# Tuning a minibinder against an Hsp90 ATPase activator homologue

The target is a bacterial Activator of Hsp90 ATPase homologue 1/2-like C-terminal domain-containing protein.

Target sequence: MWKAWTTERGIRSFFSPDCRVDFKVDGRFEIFFDTSAPEGLQGSEGMRILAMERERMFSFTWNAPPDNPAIRSQRTFVNVHLFPLSGTRTRLLFRNIGYGQGDEWRRALQYFKNAWGNVVLPRLMYYLENGQYDWENPPDLLDYRLYRAER

Starting binder, the first template: QLFISLEYNGGSKRPIKGLLVMISEEDSEEELEELIEFLEFLLEEYEEEFEEEEDEDIEDMIEFLEDTIEMARELLRRRR

Predicted starting complex, target first:
Amino acid sequence: MWKAWTTERGIRSFFSPDCRVDFKVDGRFEIFFDTSAPEGLQGSEGMRILAMERERMFSFTWNAPPDNPAIRSQRTFVNVHLFPLSGTRTRLLFRNIGYGQGDEWRRALQYFKNAWGNVVLPRLMYYLENGQYDWENPPDLLDYRLYRAER
Amino acid sequence: QLFISLEYNGGSKRPIKGLLVMISEEDSEEELEELIEFLEFLLEEYEEEFEEEEDEDIEDMIEFLEDTIEMARELLRRRR
Repeated sequence: MWKAWTTERGIRSFFSPDCRVDFKVDGRFEIFFDTSAPEGLQGSEGMRILAMERERMFSFTWNAPPDNPAIRSQRTFVNVHLFPLSGTRTRLLFRNIGYGQGDEWRRALQYFKNAWGNVVLPRLMYYLENGQYDWENPPDLLDYRLYRAER
Repeated sequence: QLFISLEYNGGSKRPIKGLLVMISEEDSEEELEELIEFLEFLLEEYEEEFEEEEDEDIEDMIEFLEDTIEMARELLRRRR
């Protein structure tokens, strides 16, 4: 679990094949989701690692996607807490905090519910079980998808 | 604010080796109640399996479900 978040190979395996990361406090944490877009509109440009505590906690800033320009200059943060419970069992608590008020922030929250809960974290679980995610022929993530009480 | 609880066990005998549960402070009271009911259903299934086979992996999932249910109940209490 720890190496998935804190190595370039790990990040490229579940988060995105395209990134620019420097694994230290205040290091770059830039994940690119659309490399055909202009610089600054490709992903998390300008985001930074906030904290690292070996095998316990990894934290970074995050921003809204380019299609929400009203709040893209503002920051939320992500806190990933790891609890190694046994040699094969790890618990992760993922917190994305710092959302403001208003329609643009509500739209961002709905977007990130889907992005974190139905895409990125299911890919992490797939990666941990199966190894490298095939970006060209992506597998079905249905078995790893988040339960929600939404109808 | 968005909270996701995830547990993964690479040594699990089950076909799916992890469970991911998302809880948002924006979830309605009804949505939280439905989530708790579902998690309690899963907990009962795991407890039955544990009684049949005292597997450490099953015990670990029971603990995860119990902790996740308590988190959801705390959020529900704060809305009242």

All structures and binding effects described here are computed, not measured.

## 1. K17R

Following K17R, the binder is predicted to bind about as strongly as before. Binder Lys17 lies in a loop, against target Glu129. Arginine preserves the positive charge beside this acid, which may explain the tie, but the mutant cannot be placed reliably on the target. The template keeps lysine.

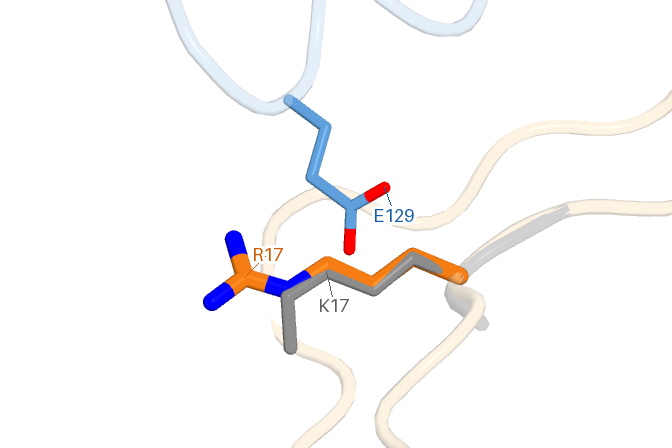
K17R beside target Glu129, with the old side chain gray, the new one orange and the target's residues blue. Here and below, any dashes link polar atoms that lie close in one sampled model; the text counts only contacts that most of the models share.

## 2. E7A+K17E

With E7A+K17E in place, the target is predicted to be engaged less well than by the template. Glu7, on the binder's first strand, forms salt bridges with target Arg89 and Arg91, which alanine cannot make. Glutamate at binder position 17 could also repel target Glu129. Either change might be responsible, and the mutant's binding mode is uncertain.

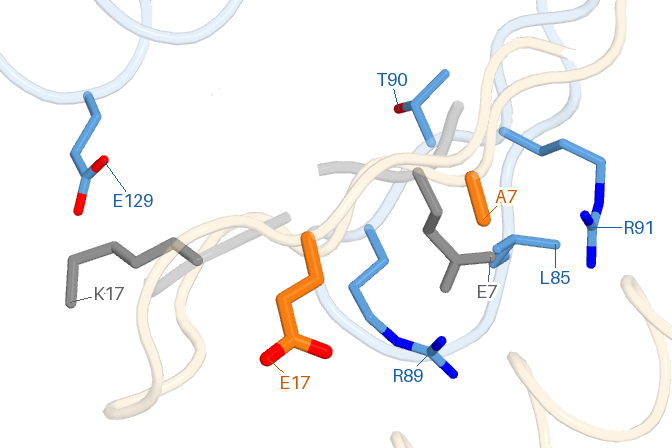
E7A+K17E with target Leu85, Arg89, Thr90, Arg91 and Glu129.

## 3. F3Y+G11N+S24Q

Following F3Y+G11N+S24Q, the modelled complex shows impaired binding. In the template, binder Phe3 rests against target Arg95, Gly11 grazes target Thr88, and Ser24 meets target Lys113. Each replacement is larger, so crowding is possible, but without a dependable model of the complex the cause remains open.

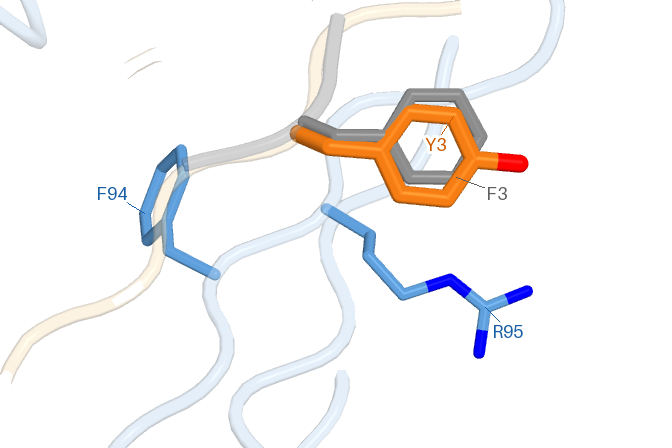
F3Y with target Phe94 and Arg95.

## 4. M22Y+F38L

Owing to M22Y+F38L, the complex is expected to weaken. Met22, on the binder's second strand, lies against target Lys113 and Arg148, while Phe38, in its first helix, meets target Tyr147. A rigid ring may fit poorly where flexible methionine sits, and leucine offers less surface than phenylalanine. No reliable structure is available to check either idea.

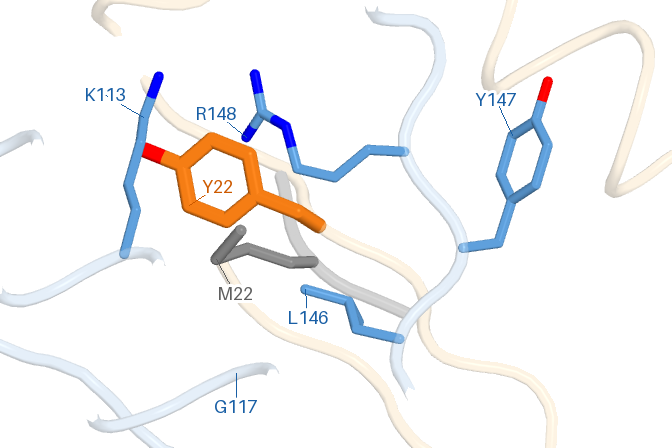
M22Y laid onto the earlier design's pose, with target Lys113, Gly117, Leu146, Tyr147 and Arg148.

## 5. L2I+E26D

The pair L2I+E26D is predicted to outperform the template. Binder Leu2 contacts target Lys113 and Trp116. Isoleucine keeps the backbone hydrogen bond to target Asn96 and the contact with Lys113, but exchanges Trp116 for Tyr99, Leu109 and Phe112. Its branched side chain suits a strand and appears to fit this largely hydrophobic patch.

In a binder loop, Glu26 simply leans on target Leu109. The shorter Asp26 does so too, while adding a hydrogen bond to target Gln110 and a salt bridge to Lys113. Elsewhere, binder Gly11, Lys17 and Ser24 gain polar bonds to target Thr88, Glu129 and Lys113, respectively, although binder Gln1 loses its bonds to the target backbone. The credit cannot be divided between the changes, and both enter the template.

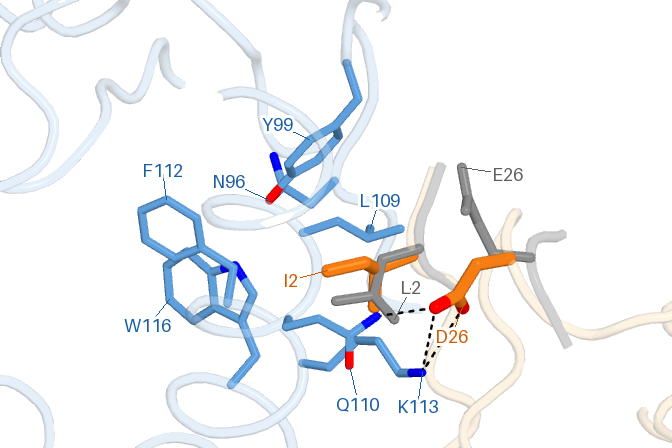
L2I+E26D with target Asn96, Tyr99, Leu109, Gln110, Phe112, Lys113 and Trp116.

## 6. G10N

Following G10N, predicted binding is about as strong as before. Binder Gly10, in the loop after the first strand, makes a backbone hydrogen bond with target Thr88. Asparagine preserves it, as is plausible for a bond that needs no side chain. A salt bridge from binder Glu7 to target Arg89 also appears, without evident benefit. Glycine stays.

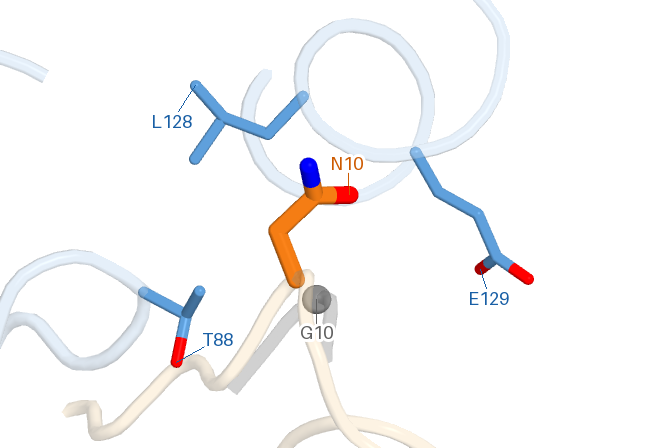
G10N with target Thr88, Leu128 and Glu129.

## 7. E31F+F38Y

With E31F+F38Y in place, the target is predicted to be engaged about as well as by the template. In the binder's first helix, Glu31 only brushes target Ala149 and Glu150, whereas Phe31 settles against Ala149 and Arg151. However, binder Tyr38 has less contact with target Tyr147 than phenylalanine does, and binder Gly11, Lys17 and Met22 lose interactions. Gains and losses may cancel, and neither change is kept.

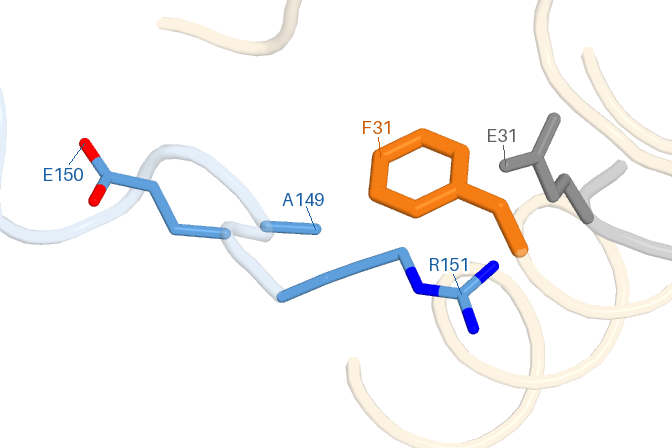
E31F with target Ala149, Glu150 and Arg151.

## 8. I16P

Following I16P, the modelled complex shows improved binding. Ile16, in a binder loop, has no persistent contact with the target in this template, and proline only skims target Asp143, so direct contact explains little. Proline restricts the backbone and may hold the loop in a favorable shape. Elsewhere, binder Phe3 reaches target Leu93, Leu35 reaches target Arg148, and Glu7 pairs with target Arg89, while Gly11 loses its bond to target Thr88. Pro16 joins the template.

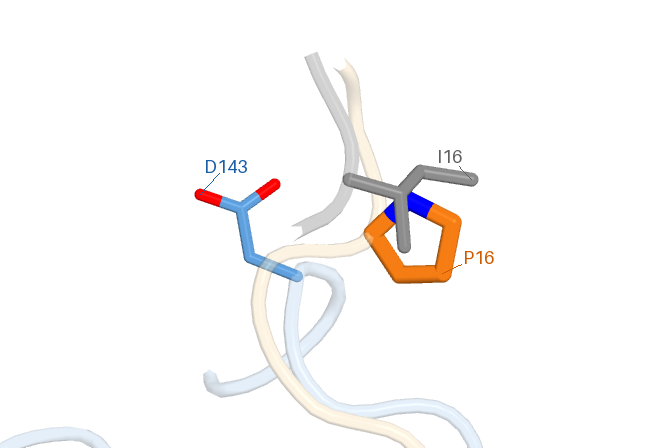
I16P beside target Asp143.

## 9. N9A

Owing to N9A, the complex is predicted to weaken sharply. Asn9, at the end of the binder's first strand, hydrogen-bonds to target Thr88 and lies against Arg89. Alanine is too short to do more than graze them. Distant contacts also go, including those of binder Leu35 and Leu42 with target Arg148 and Tyr147, although binder Asp27 gains a salt bridge to target Lys113. This single change suggests that asparagine helps seat the whole strand.

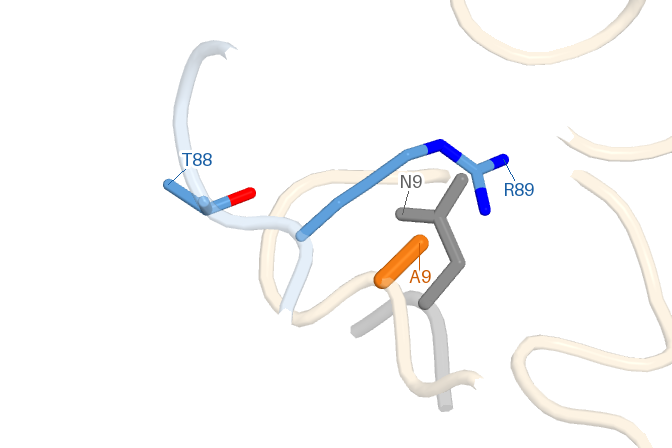
N9A with target Thr88 and Arg89.

## 10. E31N+L42I

The combination E31N+L42I is expected to underperform the template. Binder Glu31 now forms a salt bridge with target Arg151; neutral asparagine gives it up and rests against Ala149 and Glu150. Farther along the same helix, Leu42 contacts target Tyr147, which the differently branched isoleucine hardly reaches. Either loss could contribute.

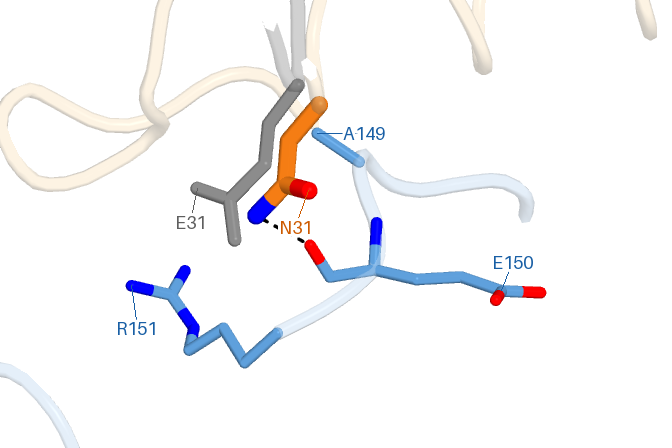
E31N with target Ala149, Glu150 and Arg151.

## 11. I2L+N9D+D26E

Following I2L+N9D+D26E, the binder is predicted to bind far more weakly. Reverting positions 2 and 26 puts at risk Ile2's fit against target Tyr99, Leu109 and Phe112, and Asp26's bonds to target Gln110, Lys113 and, in this template, Arg151. Aspartate at binder position 9 keeps asparagine's size but cannot donate a side-chain hydrogen bond, which might matter beside target Thr88. The mutant's placement is too uncertain to separate these effects.

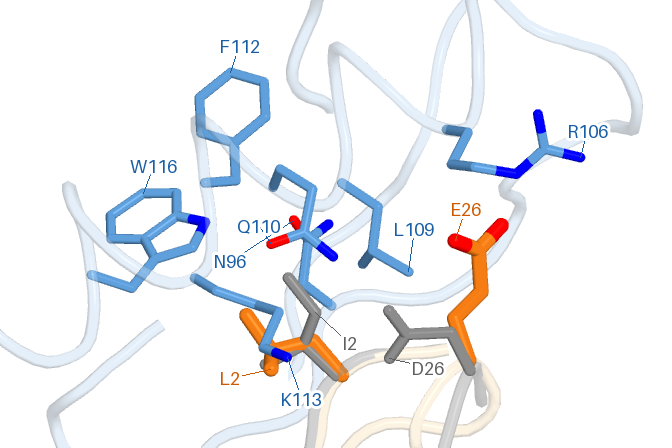
I2L+D26E with target Asn96, Arg106, Leu109, Gln110, Phe112, Lys113 and Trp116.

## 12. I2L+Y8V

With I2L+Y8V in place, the target is predicted to be engaged less well than by the template. Binder Leu2 returns to target Trp116 and leaves Tyr99, Leu109 and Phe112. Binder Tyr8 lies across target Met125, Leu128 and Glu129, hydrogen-bonding to the backbone of Glu129. Valine retains the strand pairing with target Thr90 and picks up Met1, but cannot reach Glu129. Binder Asn9 takes up contact with that residue, apparently without making good the losses, which include binder Leu20's backbone bond to target Tyr147.

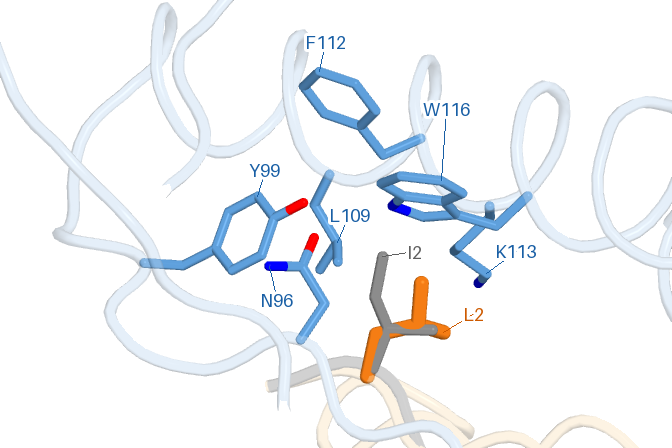
I2L with target Asn96, Tyr99, Leu109, Phe112, Lys113 and Trp116.

## 13. Y8R+L35R

Following Y8R+L35R, the modelled complex shows severely impaired binding. Arginine at binder position 8 replaces an aromatic ring with a charged group beside hydrophobic target Met125 and Leu128. At position 35, it replaces a leucine lying against target Arg148 and could bring like charges together. Both are plausible penalties, but no trustworthy binding mode emerges.

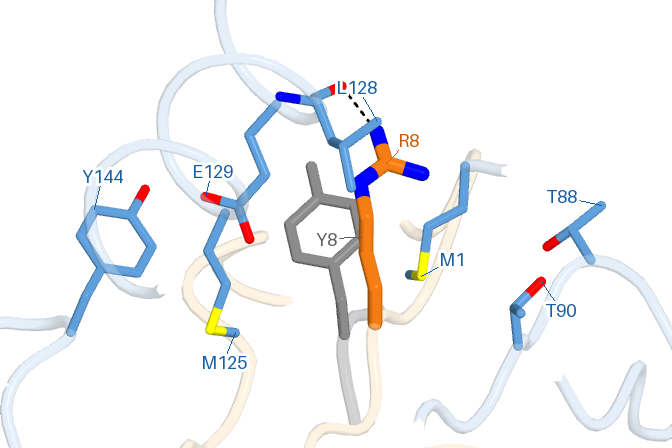
Y8R with target Met1, Thr88, Thr90, Met125, Leu128, Glu129 and Tyr144.

## 14. L19Q+E25K+D67S

Owing to L19Q+E25K+D67S, the complex is expected to weaken greatly. Binder Leu19 contacts target Tyr147, Glu25 contacts target Leu109, and Asp67, in the second helix, forms a salt bridge with target Arg91. The changes make a hydrophobic contact polar, reverse a charge and remove an arginine's partner. With the mutant's position unresolved, none can be singled out.

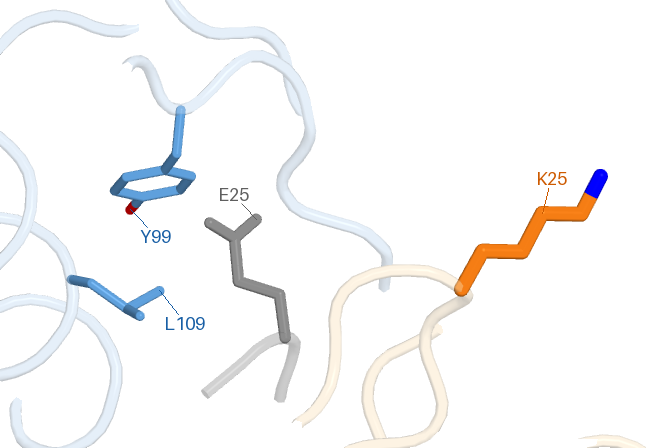
E25K laid onto the earlier design's pose, with target Tyr99 and Leu109.

## 15. K17N+E31Q+F64V

The set K17N+E31Q+F64V is predicted to fall far short of the template. It removes the charges of binder Lys17, beside target Glu129, and Glu31, paired with target Arg151. Binder Phe64 has only slight contact with target Arg91, so valine might instead disturb the binder's own packing. These explanations are tentative, since the complex cannot be modelled with confidence.

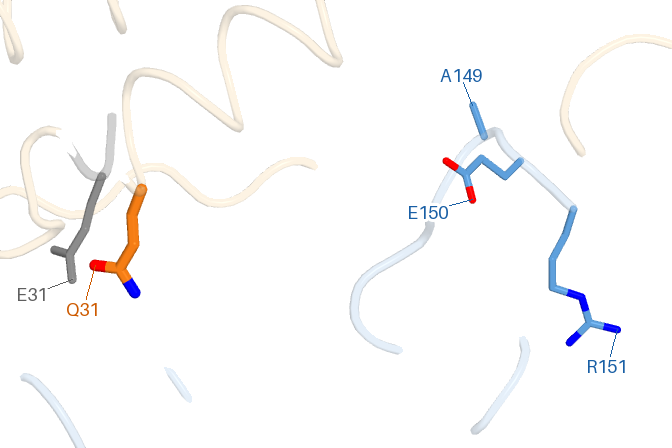
E31Q with target Ala149, Glu150 and Arg151.

## 16. G18L+E31Q+D60E

Following G18L+E31Q+D60E, predicted binding is much weaker. Gly18, on the binder's second strand, just touches target Met125, and there may be no room for leucine. Binder Gln31 again forfeits the salt bridge to target Arg151, while Glu60 lengthens an acid already paired with target Arg89. The mutant finds no dependable placement, leaving the cause unsettled.

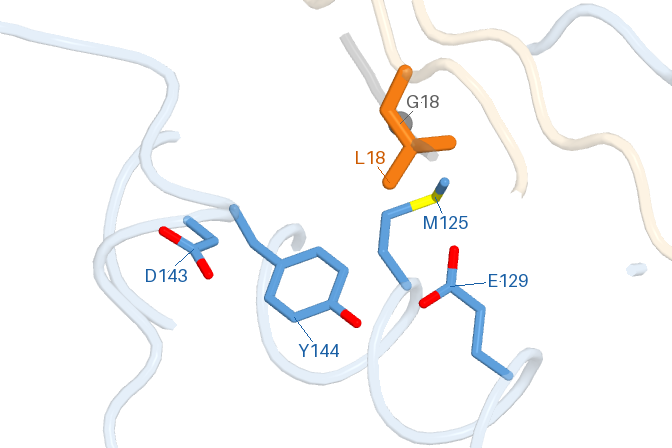
G18L with target Met125, Glu129, Asp143 and Tyr144.

## 17. F3Q+E7Y+F50Y

With F3Q+E7Y+F50Y in place, the target is predicted to be engaged far better than by the template. Binder Gln3 keeps phenylalanine's contacts with target Leu93 and Arg95, so a ring appears unnecessary there. Binder Tyr7 gives up the salt bridges to target Arg89 and Arg91 and lays its ring against hydrophobic Leu85. Those bridges are therefore dispensable in this setting, perhaps because acids on the binder's second helix serve the same arginines. Neither residue at binder position 50 makes lasting contact with the target.

Binder Glu56 now meets target Arg89, Tyr8 gains side-chain contact with target Thr90, and Gly11 regains its bond to target Thr88, while Met22 loses a backbone bond to target Tyr147. No change is tested alone, and all three are carried forward.

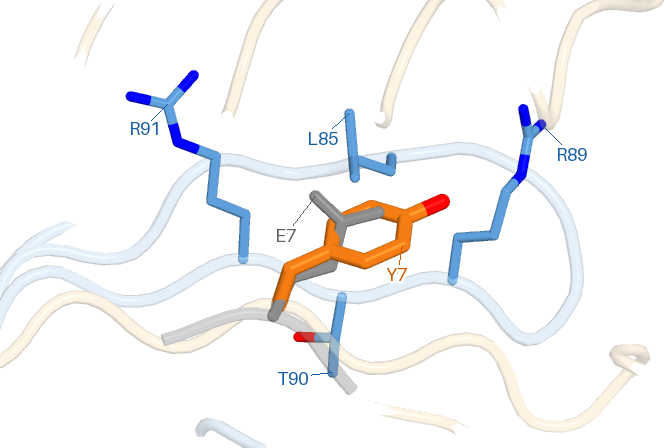
E7Y with target Leu85, Arg89, Thr90 and Arg91.

## The final design

The best design carries L2I+F3Q+E7Y+I16P+E26D+F50Y. It is predicted to bind far better than the starting binder, with a confidently modelled interface.

Final sequence: QIQISLYYNGGSKRPPKGLLVMISEDDSEEELEELIEFLEFLLEEYEEEYEEEEDEDIEDMIEFLEDTIEMARELLRRRR

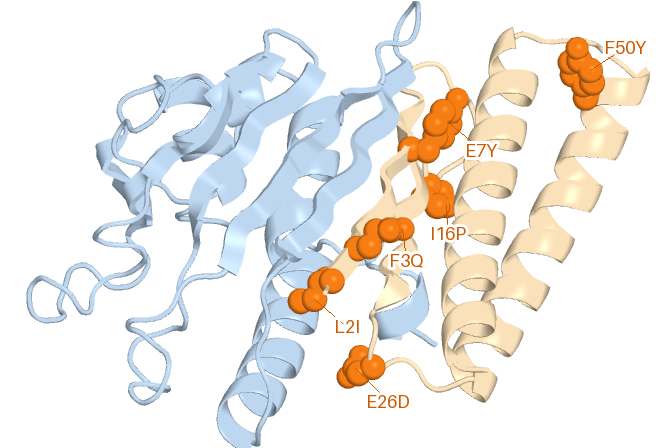
The whole final complex, with the target pale blue, the binder pale orange and side chains that differ from the start as orange spheres.

## What the target wants from a binder

The predictions favor a strand that extends the target's sheet, with binder positions 2, 4, 6 and 8 pairing with target Asn96, Phe94, Leu92 and Thr90. Hydrophobic side chains suit this register: Ile2 meets target Tyr99, Leu109 and Phe112, Ile4 meets Trp116 and Leu121, Leu6 meets Met125, and Tyr8 covers Leu128. Binder Leu20 extends the patch to target Pro122 and Leu146. The case for Ile4, Leu6 and Leu20 rests on modelled contacts alone, since they are never varied.

The clearest single-change evidence favors asparagine over alanine at binder position 9, beside target Thr88 and Arg89, and proline over isoleucine at position 16. Gln3, Tyr7 and Tyr50 are supported only as a group, as are Ile2 and Asp26.

Around the edge, the models favor complementary charges: binder Asp26 and Asp27 for target Lys113, Glu56, Asp57 and Asp60 for Arg89, Asp67 for Arg91, and a basic residue at position 17 for Glu129. Hydrophobic binder Leu35 and Phe38 cover target Tyr147.

Above all, the predictions advise against trimming Asn9 to alanine. Less certainly, because the changes come in groups, they disfavor valine or arginine at position 8, bulk at position 18, loss of the positive charge at position 17, and a neutral amide at position 31.